Scientist: The target is Nitrilase/cyanide hydratase and apolipoprotein N-acyltransferase.

Target sequence: MKQSERVEQLLNLIQENPGLRICPMVDSEVVADDCYGWWVASWGEAKVEEIWNDDERVYIRSEDEDGLIEVLFDNDDDLTEEEAEKIVSSYEWEKVIAVRIHP

Starting nanobody sequence: DVQLVESGGGLVQAGGSLRLSCAASGFLEYVVLMYWGRQAPGKGREWVSGITVYNGTTYYASSVKGRFTISRDNAKNTLYLQMNNLKPEDTALYYCATFKKIAKNSPVPHRYWGQGTQVTVSS

In silico complex, binder last:
Amino acid sequence: MKQSERVEQLLNLIQENPGLRICPMVDSEVVADDCYGWWVASWGEAKVEEIWNDDERVYIRSEDEDGLIEVLFDNDDDLTEEEAEKIVSSYEWEKVIAVRIHP
Amino acid sequence: DVQLVESGGGLVQAGGSLRLSCAASGFLEYVVLMYWGRQAPGKGREWVSGITVYNGTTYYASSVKGRFTISRDNAKNTLYLQMNNLKPEDTALYYCATFKKIAKNSPVPHRYWGQGTQVTVSS
């Protein structure tokens, strides 16, 4: 997809969601090492996502929900699937406009 | 380290109402979710209704939506379930449960639950 189309996609999302935080999500391959203060990268896809920061890492609900549910099952033999889904839904998800930043 | 005590169950005729209460005590920090479940004789546990702590979002099973209302009194640490238009199929042991983290940064919550209160709906 051309960069102009990605920028237009982001502008539409901002217009549709004026209260949402814009959250840049930088691919780890952008930062090759820690020798530089700034790295130049490419503008990627923008999408409304729910994210959760547990102070050690950031989870993206659309990508990580199943893994979070699996961890709950590993820790509670009596847990039902519905209960696990409700627990993960109760986390402090923040709705954001997530913007991917690629090398 | 959380204690949950349910009350308000009983025998009621179909079409009637009951209000369940769940008094929570003990170490209540980092509770993420409070909910009601129920278990009828010979059946598995069923999720009924829940409320998230951080923003108050409520959830209902489709079988009770529109008839039951969950609410919470933060000052009294009490969870309520108002049950209206009760049907014989609502007959079950109703229990209150919480999921809470052991510490602020713990990613995995632990489940605590009470003994339950019996609701019996006669036809």

Colleague: All structures and binding effects here are computed, not measured.

Scientist: Numbering sequentially along each chain, what does the first step, lysine 101 to leucine in the binder's CDR3, do?

Colleague: It ranks higher and becomes the running best. The starting design has no reliable modelled pose, whereas Leu101 rests against the target's Trp52 and Tyr91. A hydrophobic side chain probably suits these aromatic rings better than a charged one.

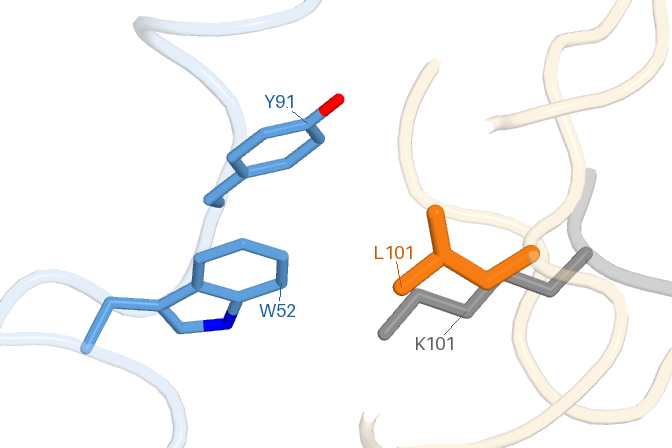
Lysine 101 to leucine, with the old side chain in gray, the new one in orange, and target residues Trp52 and Tyr91 in blue. In every panel, a dashed line is a polar contact in that particular model; the description keeps to bonds found in a majority of the models.

Scientist: What about valine 108 to leucine, also in CDR3?

Colleague: The ranking hardly moves, so valine stays. Val108 only grazes the target's Val71 and Asn75. The longer leucine makes fuller contact with Asn75, but to no evident advantage.

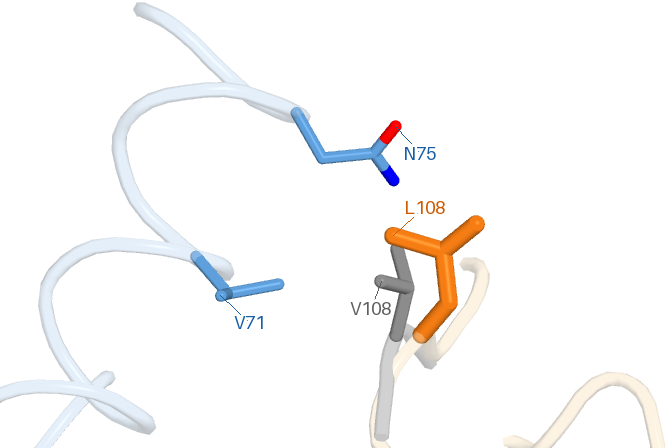
Valine 108 to leucine, with target residues Val71 and Asn75.

Scientist: And phenylalanine 99 to aspartate in the same loop?

Colleague: That scores far below the running best. Phe99 lies against the target's Leu79 and Ile87, and with aspartate the binder can no longer be placed reliably. Trading a large ring for a small charged group likely leaves this hydrophobic patch without a suitable partner.

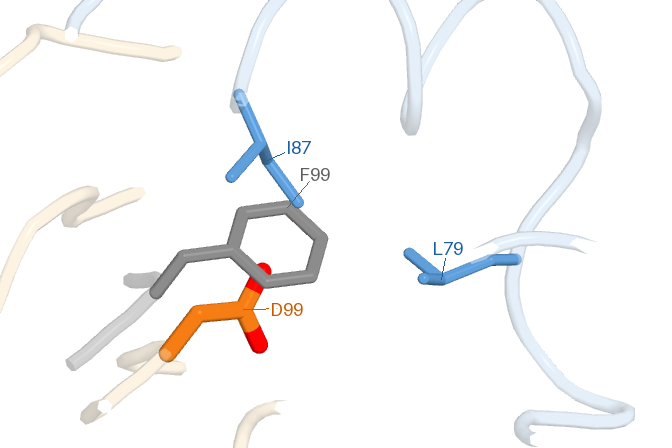
Phenylalanine 99 to aspartate, with target residues Leu79 and Ile87.

Scientist: How does serine 106 to isoleucine in CDR3 fare?

Colleague: It is predicted to be harmless but no help, and is not kept. Ser106 brushes the target's Trp52, while isoleucine finds no consistent partner. The binder's Pro107 gains contact with target Leu68, without lifting the rank.

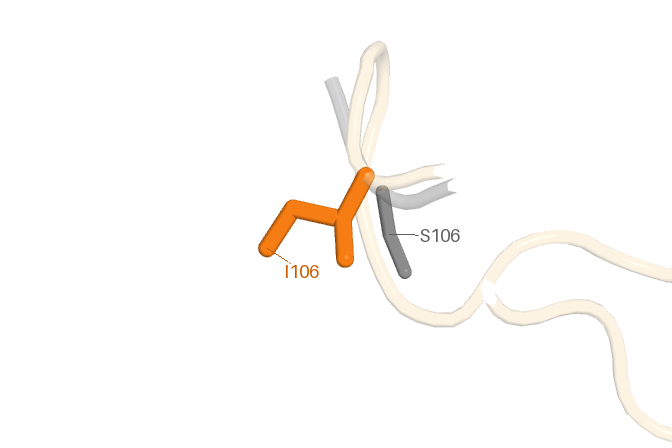
Serine 106 to isoleucine, with no target residue near enough to be drawn.

Scientist: Further along CDR3, what happens with proline 109 to leucine?

Colleague: The design ranks lower. Pro109 touches the target's Leu72, whereas the leucine variant has no dependable pose. Leucine is hydrophobic too, so its size or shape may be the difficulty.

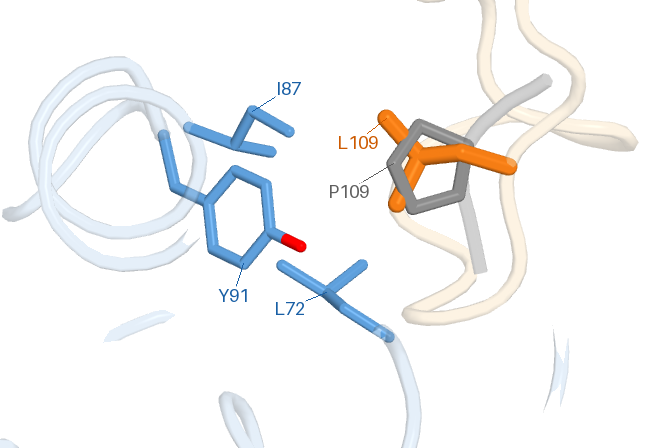
Proline 109 to leucine, with target residues Leu72, Ile87 and Tyr91.

Scientist: In CDR2, what does tyrosine 59 to aspartate do?

Colleague: This replacement is predicted to stabilize the complex and joins Leu101 in the running best. Tyrosine leans on the target's Lys86; aspartate keeps that contact and adds a salt bridge, the likely source of the gain. Elsewhere, the binder's Arg111 meets target Leu79, while its Leu101 leaves target Trp52.

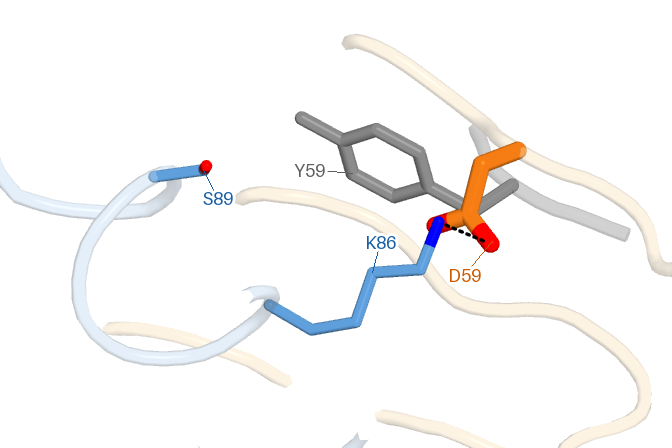
Tyrosine 59 to aspartate, with target residues Lys86 and Ser89.

Scientist: And tyrosine 54 to arginine, also in CDR2?

Colleague: The calculation strongly disfavors it. Tyr54 sits against the target's Tyr91 and Glu92. Arginine could in principle pair with the glutamate, but no trustworthy pose emerges, which suggests that the ring matters more here than an opposite charge.

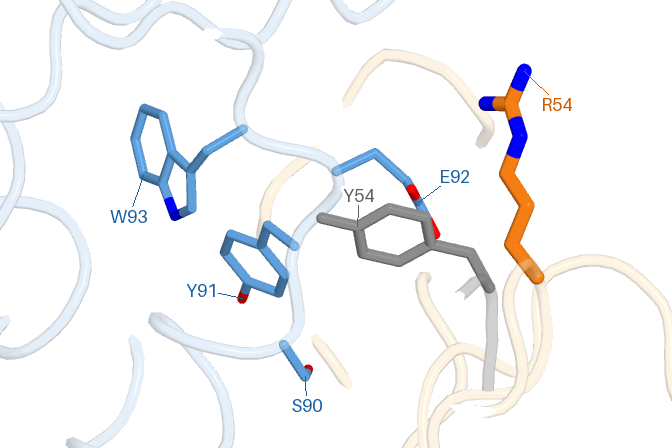
Tyrosine 54 to arginine, with target residues Ser90, Tyr91, Glu92 and Trp93.

Scientist: What comes of valine 32 to isoleucine in CDR1?

Colleague: It scores above the running best and is carried forward. Valine only skims the target's Ser90, while isoleucine settles against its Tyr91, plausibly because the extra carbon reaches the ring. The gain comes despite binder Tyr35 losing a hydrogen bond to target Glu83, and binder Arg111 losing touch with target Leu79.

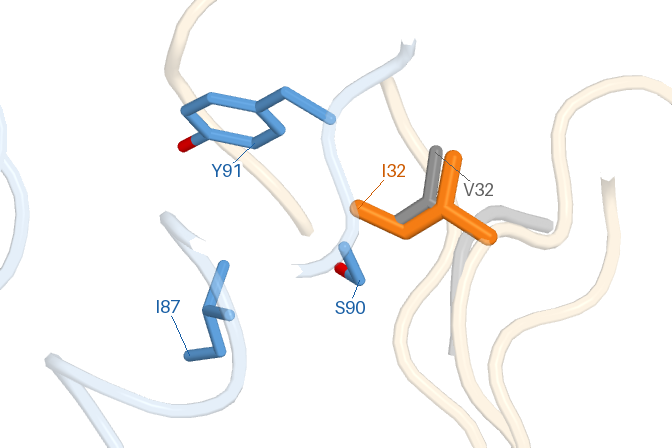
Valine 32 to isoleucine, with target residues Ile87, Ser90 and Tyr91.

Scientist: How does valine 108 to leucine do on this background?

Colleague: Here it ranks lower and is dropped. Both side chains contact the target's Asn75, but with leucine the binder's Asn105 loses its hydrogen bond and packing with target Trp52. The extra bulk brings no benefit on either background, and on this one it may disturb the loop.

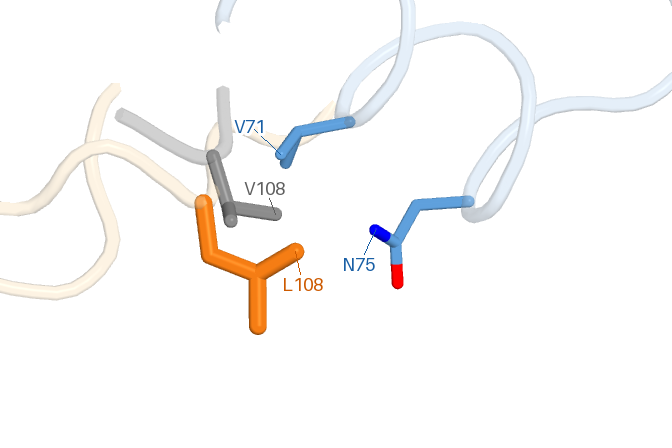
Valine 108 to leucine, with target residues Val71 and Asn75.

Scientist: Next door, what about proline 109 to valine?

Colleague: That step is favored by the calculation and gives the new running best. Proline contacts the target's Leu72 and Ile87, and valine keeps only Ile87. Meanwhile, binder Ile32 gains packing and Thr52 a hydrogen bond with target Ser90, and binder Leu101 picks up contact with target Tyr91. In the binder's framework, Arg45 loses its links to target Asp78 and Glu83, and Trp47 leaves target Glu82. Since leucine ranks lower on an earlier background, removing proline seems insufficient in itself; compact valine may let the loops seat better.

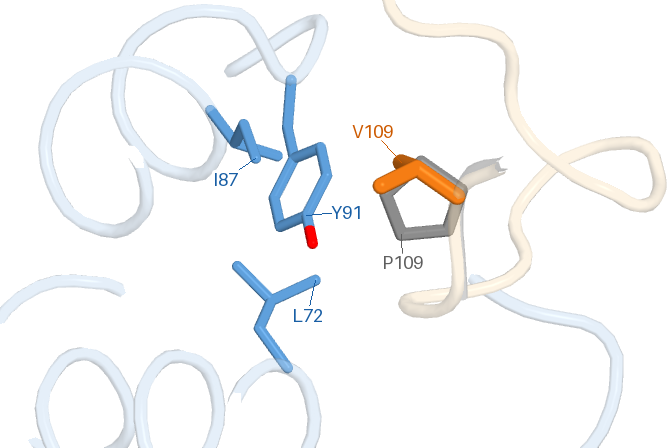
Proline 109 to valine, with target residues Leu72, Ile87 and Tyr91.

Scientist: Back in CDR2, how does tyrosine 54 to phenylalanine compare?

Colleague: It scores about level, so tyrosine remains. Either ring covers the target's Tyr91 and Glu92, suggesting that the hydroxyl is dispensable. A new hydrogen bond from binder Asn105 to target Glu56 brings no net gain.

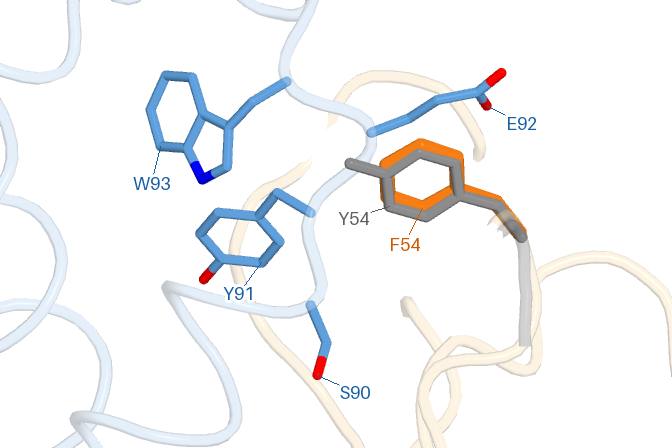
Tyrosine 54 to phenylalanine, with target residues Ser90, Tyr91, Glu92 and Trp93.

Scientist: And phenylalanine 99 to tryptophan in CDR3?

Colleague: The replacement is predicted to be neutral, and the running best stands. Tryptophan keeps the contacts with target Leu79 and Ile87 and also reaches Glu83. However, binder Leu33 parts from target Ile87 and binder Trp47 from target Glu83, so the larger ring may merely take over its neighbors' work.

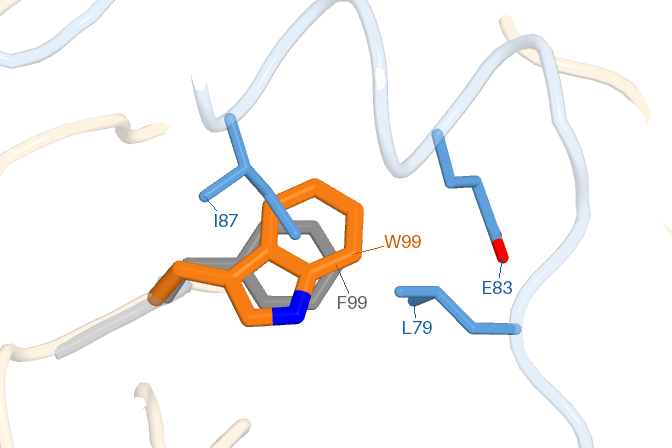
Phenylalanine 99 to tryptophan, with target residues Leu79, Glu83 and Ile87.

Scientist: What does tyrosine 54 to arginine do in the present running best?

Colleague: It is predicted to destabilize the complex. This time there is a pose to inspect: arginine retains target Glu92 but gives up Tyr91. The binder's Leu33 and Thr52 lose their contacts with target Ser90, although its Val109 gains target Leu72. That again points to a preference for an aromatic ring.

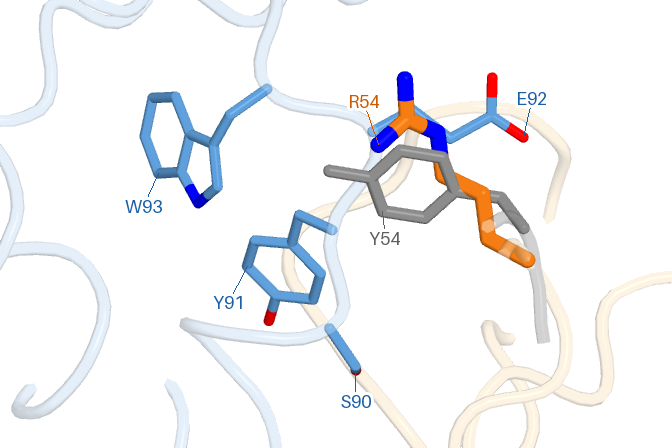
Tyrosine 54 to arginine, with target residues Ser90, Tyr91, Glu92 and Trp93.

Scientist: How about tyrosine 35 to histidine in CDR1?

Colleague: It scores below the running best. Tyr35 has only a glancing contact with the target's Glu83, and histidine has no lasting one, which explains little. The cost may lie elsewhere: binder Ile32 and Thr52 let go of target Ser90, and binder Pro107 loses its backbone hydrogen bond to target Tyr91. Renewed links from binder Arg45 to target Asp78 and Glu83, and a contact from binder Val109 to target Leu72, do not compensate.

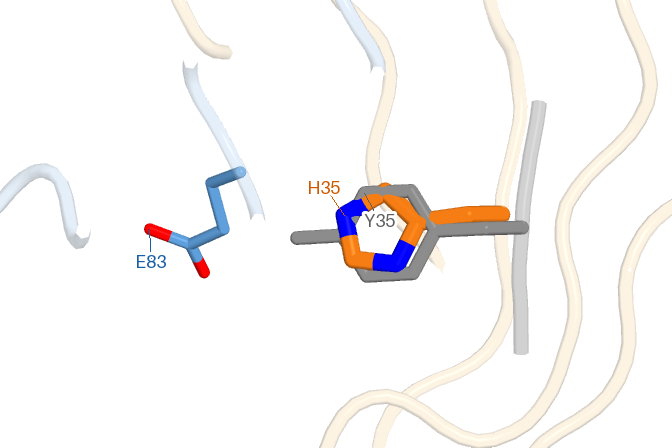
Tyrosine 35 to histidine, with target residue Glu83.

Scientist: What follows from phenylalanine 99 to histidine in CDR3?

Colleague: The design ranks far lower. Histidine holds on to target Ile87 but not Leu79, and is probably too small and polar for that patch. Binder Ile32 and Thr52 also lose target Ser90, and binder Leu101 loses target Tyr91. The binder's Arg45 gains salt bridges to target Asp78 and Glu83, so added charge pairs need not mean a better design.

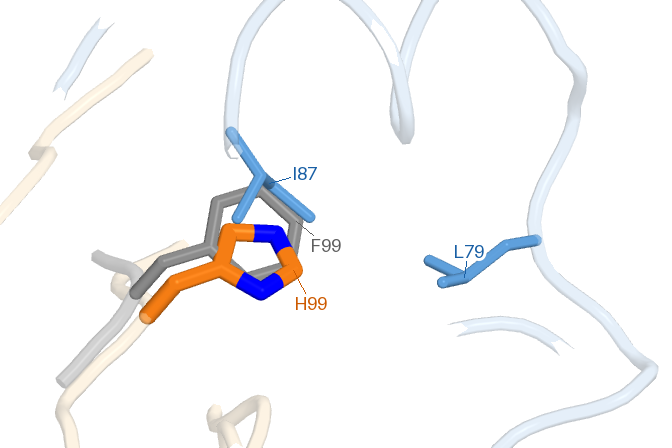
Phenylalanine 99 to histidine, with target residues Leu79 and Ile87.

Scientist: And leucine 33 to tyrosine in CDR1?

Colleague: That is predicted to be very harmful. Leucine nestles against the target's helical Lys86, Ile87 and Ser90; tyrosine misses Ile87, perhaps because its bulky ring fits poorly. Binder Trp47 loses target Glu83, and binder Pro107 its hydrogen bond to target Tyr91. Binder Val109 reaches target Leu72 and binder Arg111 pairs with target Asp76, without rescuing the design.

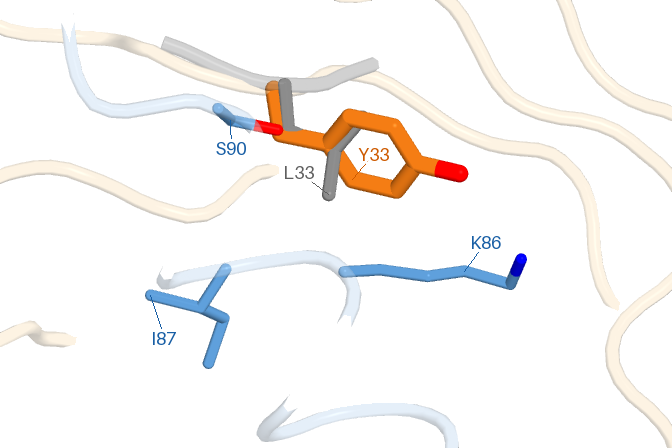
Leucine 33 to tyrosine, with target residues Lys86, Ile87 and Ser90.

Scientist: Which design is best overall?

Colleague: The one combining lysine 101 to leucine, tyrosine 59 to aspartate, valine 32 to isoleucine and proline 109 to valine. It ranks far higher than the start, and its interface is predicted with moderate confidence.

Final sequence: DVQLVESGGGLVQAGGSLRLSCAASGFLEYVILMYWGRQAPGKGREWVSGITVYNGTTDYASSVKGRFTISRDNAKNTLYLQMNNLKPEDTALYYCATFKLIAKNSPVVHRYWGQGTQVTVSS

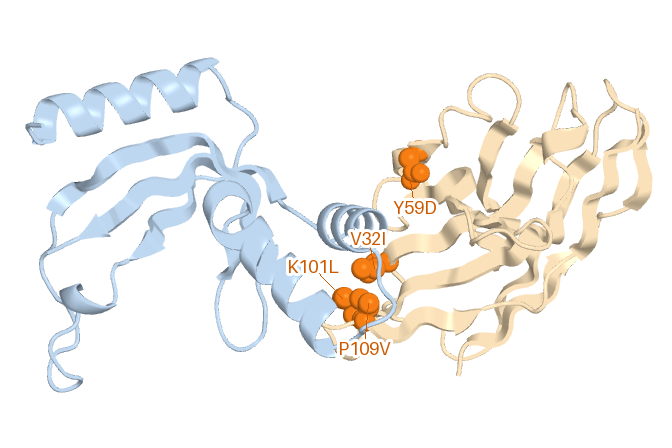
The final complex, with the target in pale blue, the binder in pale orange, and side chains that differ from the start as orange spheres.

Scientist: So what does this target want from a binder?

Colleague: The predictions favor mostly hydrophobic coverage of the target from Lys86 to Glu92, together with Leu79. On the binder, that means a large aromatic at 99, phenylalanine or tryptophan, over target Leu79 and Ile87, and tyrosine or phenylalanine at 54 against target Tyr91 and Glu92. Aliphatic side chains fill in: Ile32 and Leu101 on target Tyr91, and Leu33 and compact Val109 on target Ile87.

They also favor aspartate at binder position 59, opposite target Lys86, and keeping Tyr35. Hydrogen bonds from binder Thr52 to target Ser90 and from the Pro107 backbone to target Tyr91 look worth preserving, since several lower-ranked variants lose one or both.

The calculations argue against aspartate or histidine at binder position 99, arginine at 54, tyrosine at 33, histidine at 35, and leucine at 108 or 109.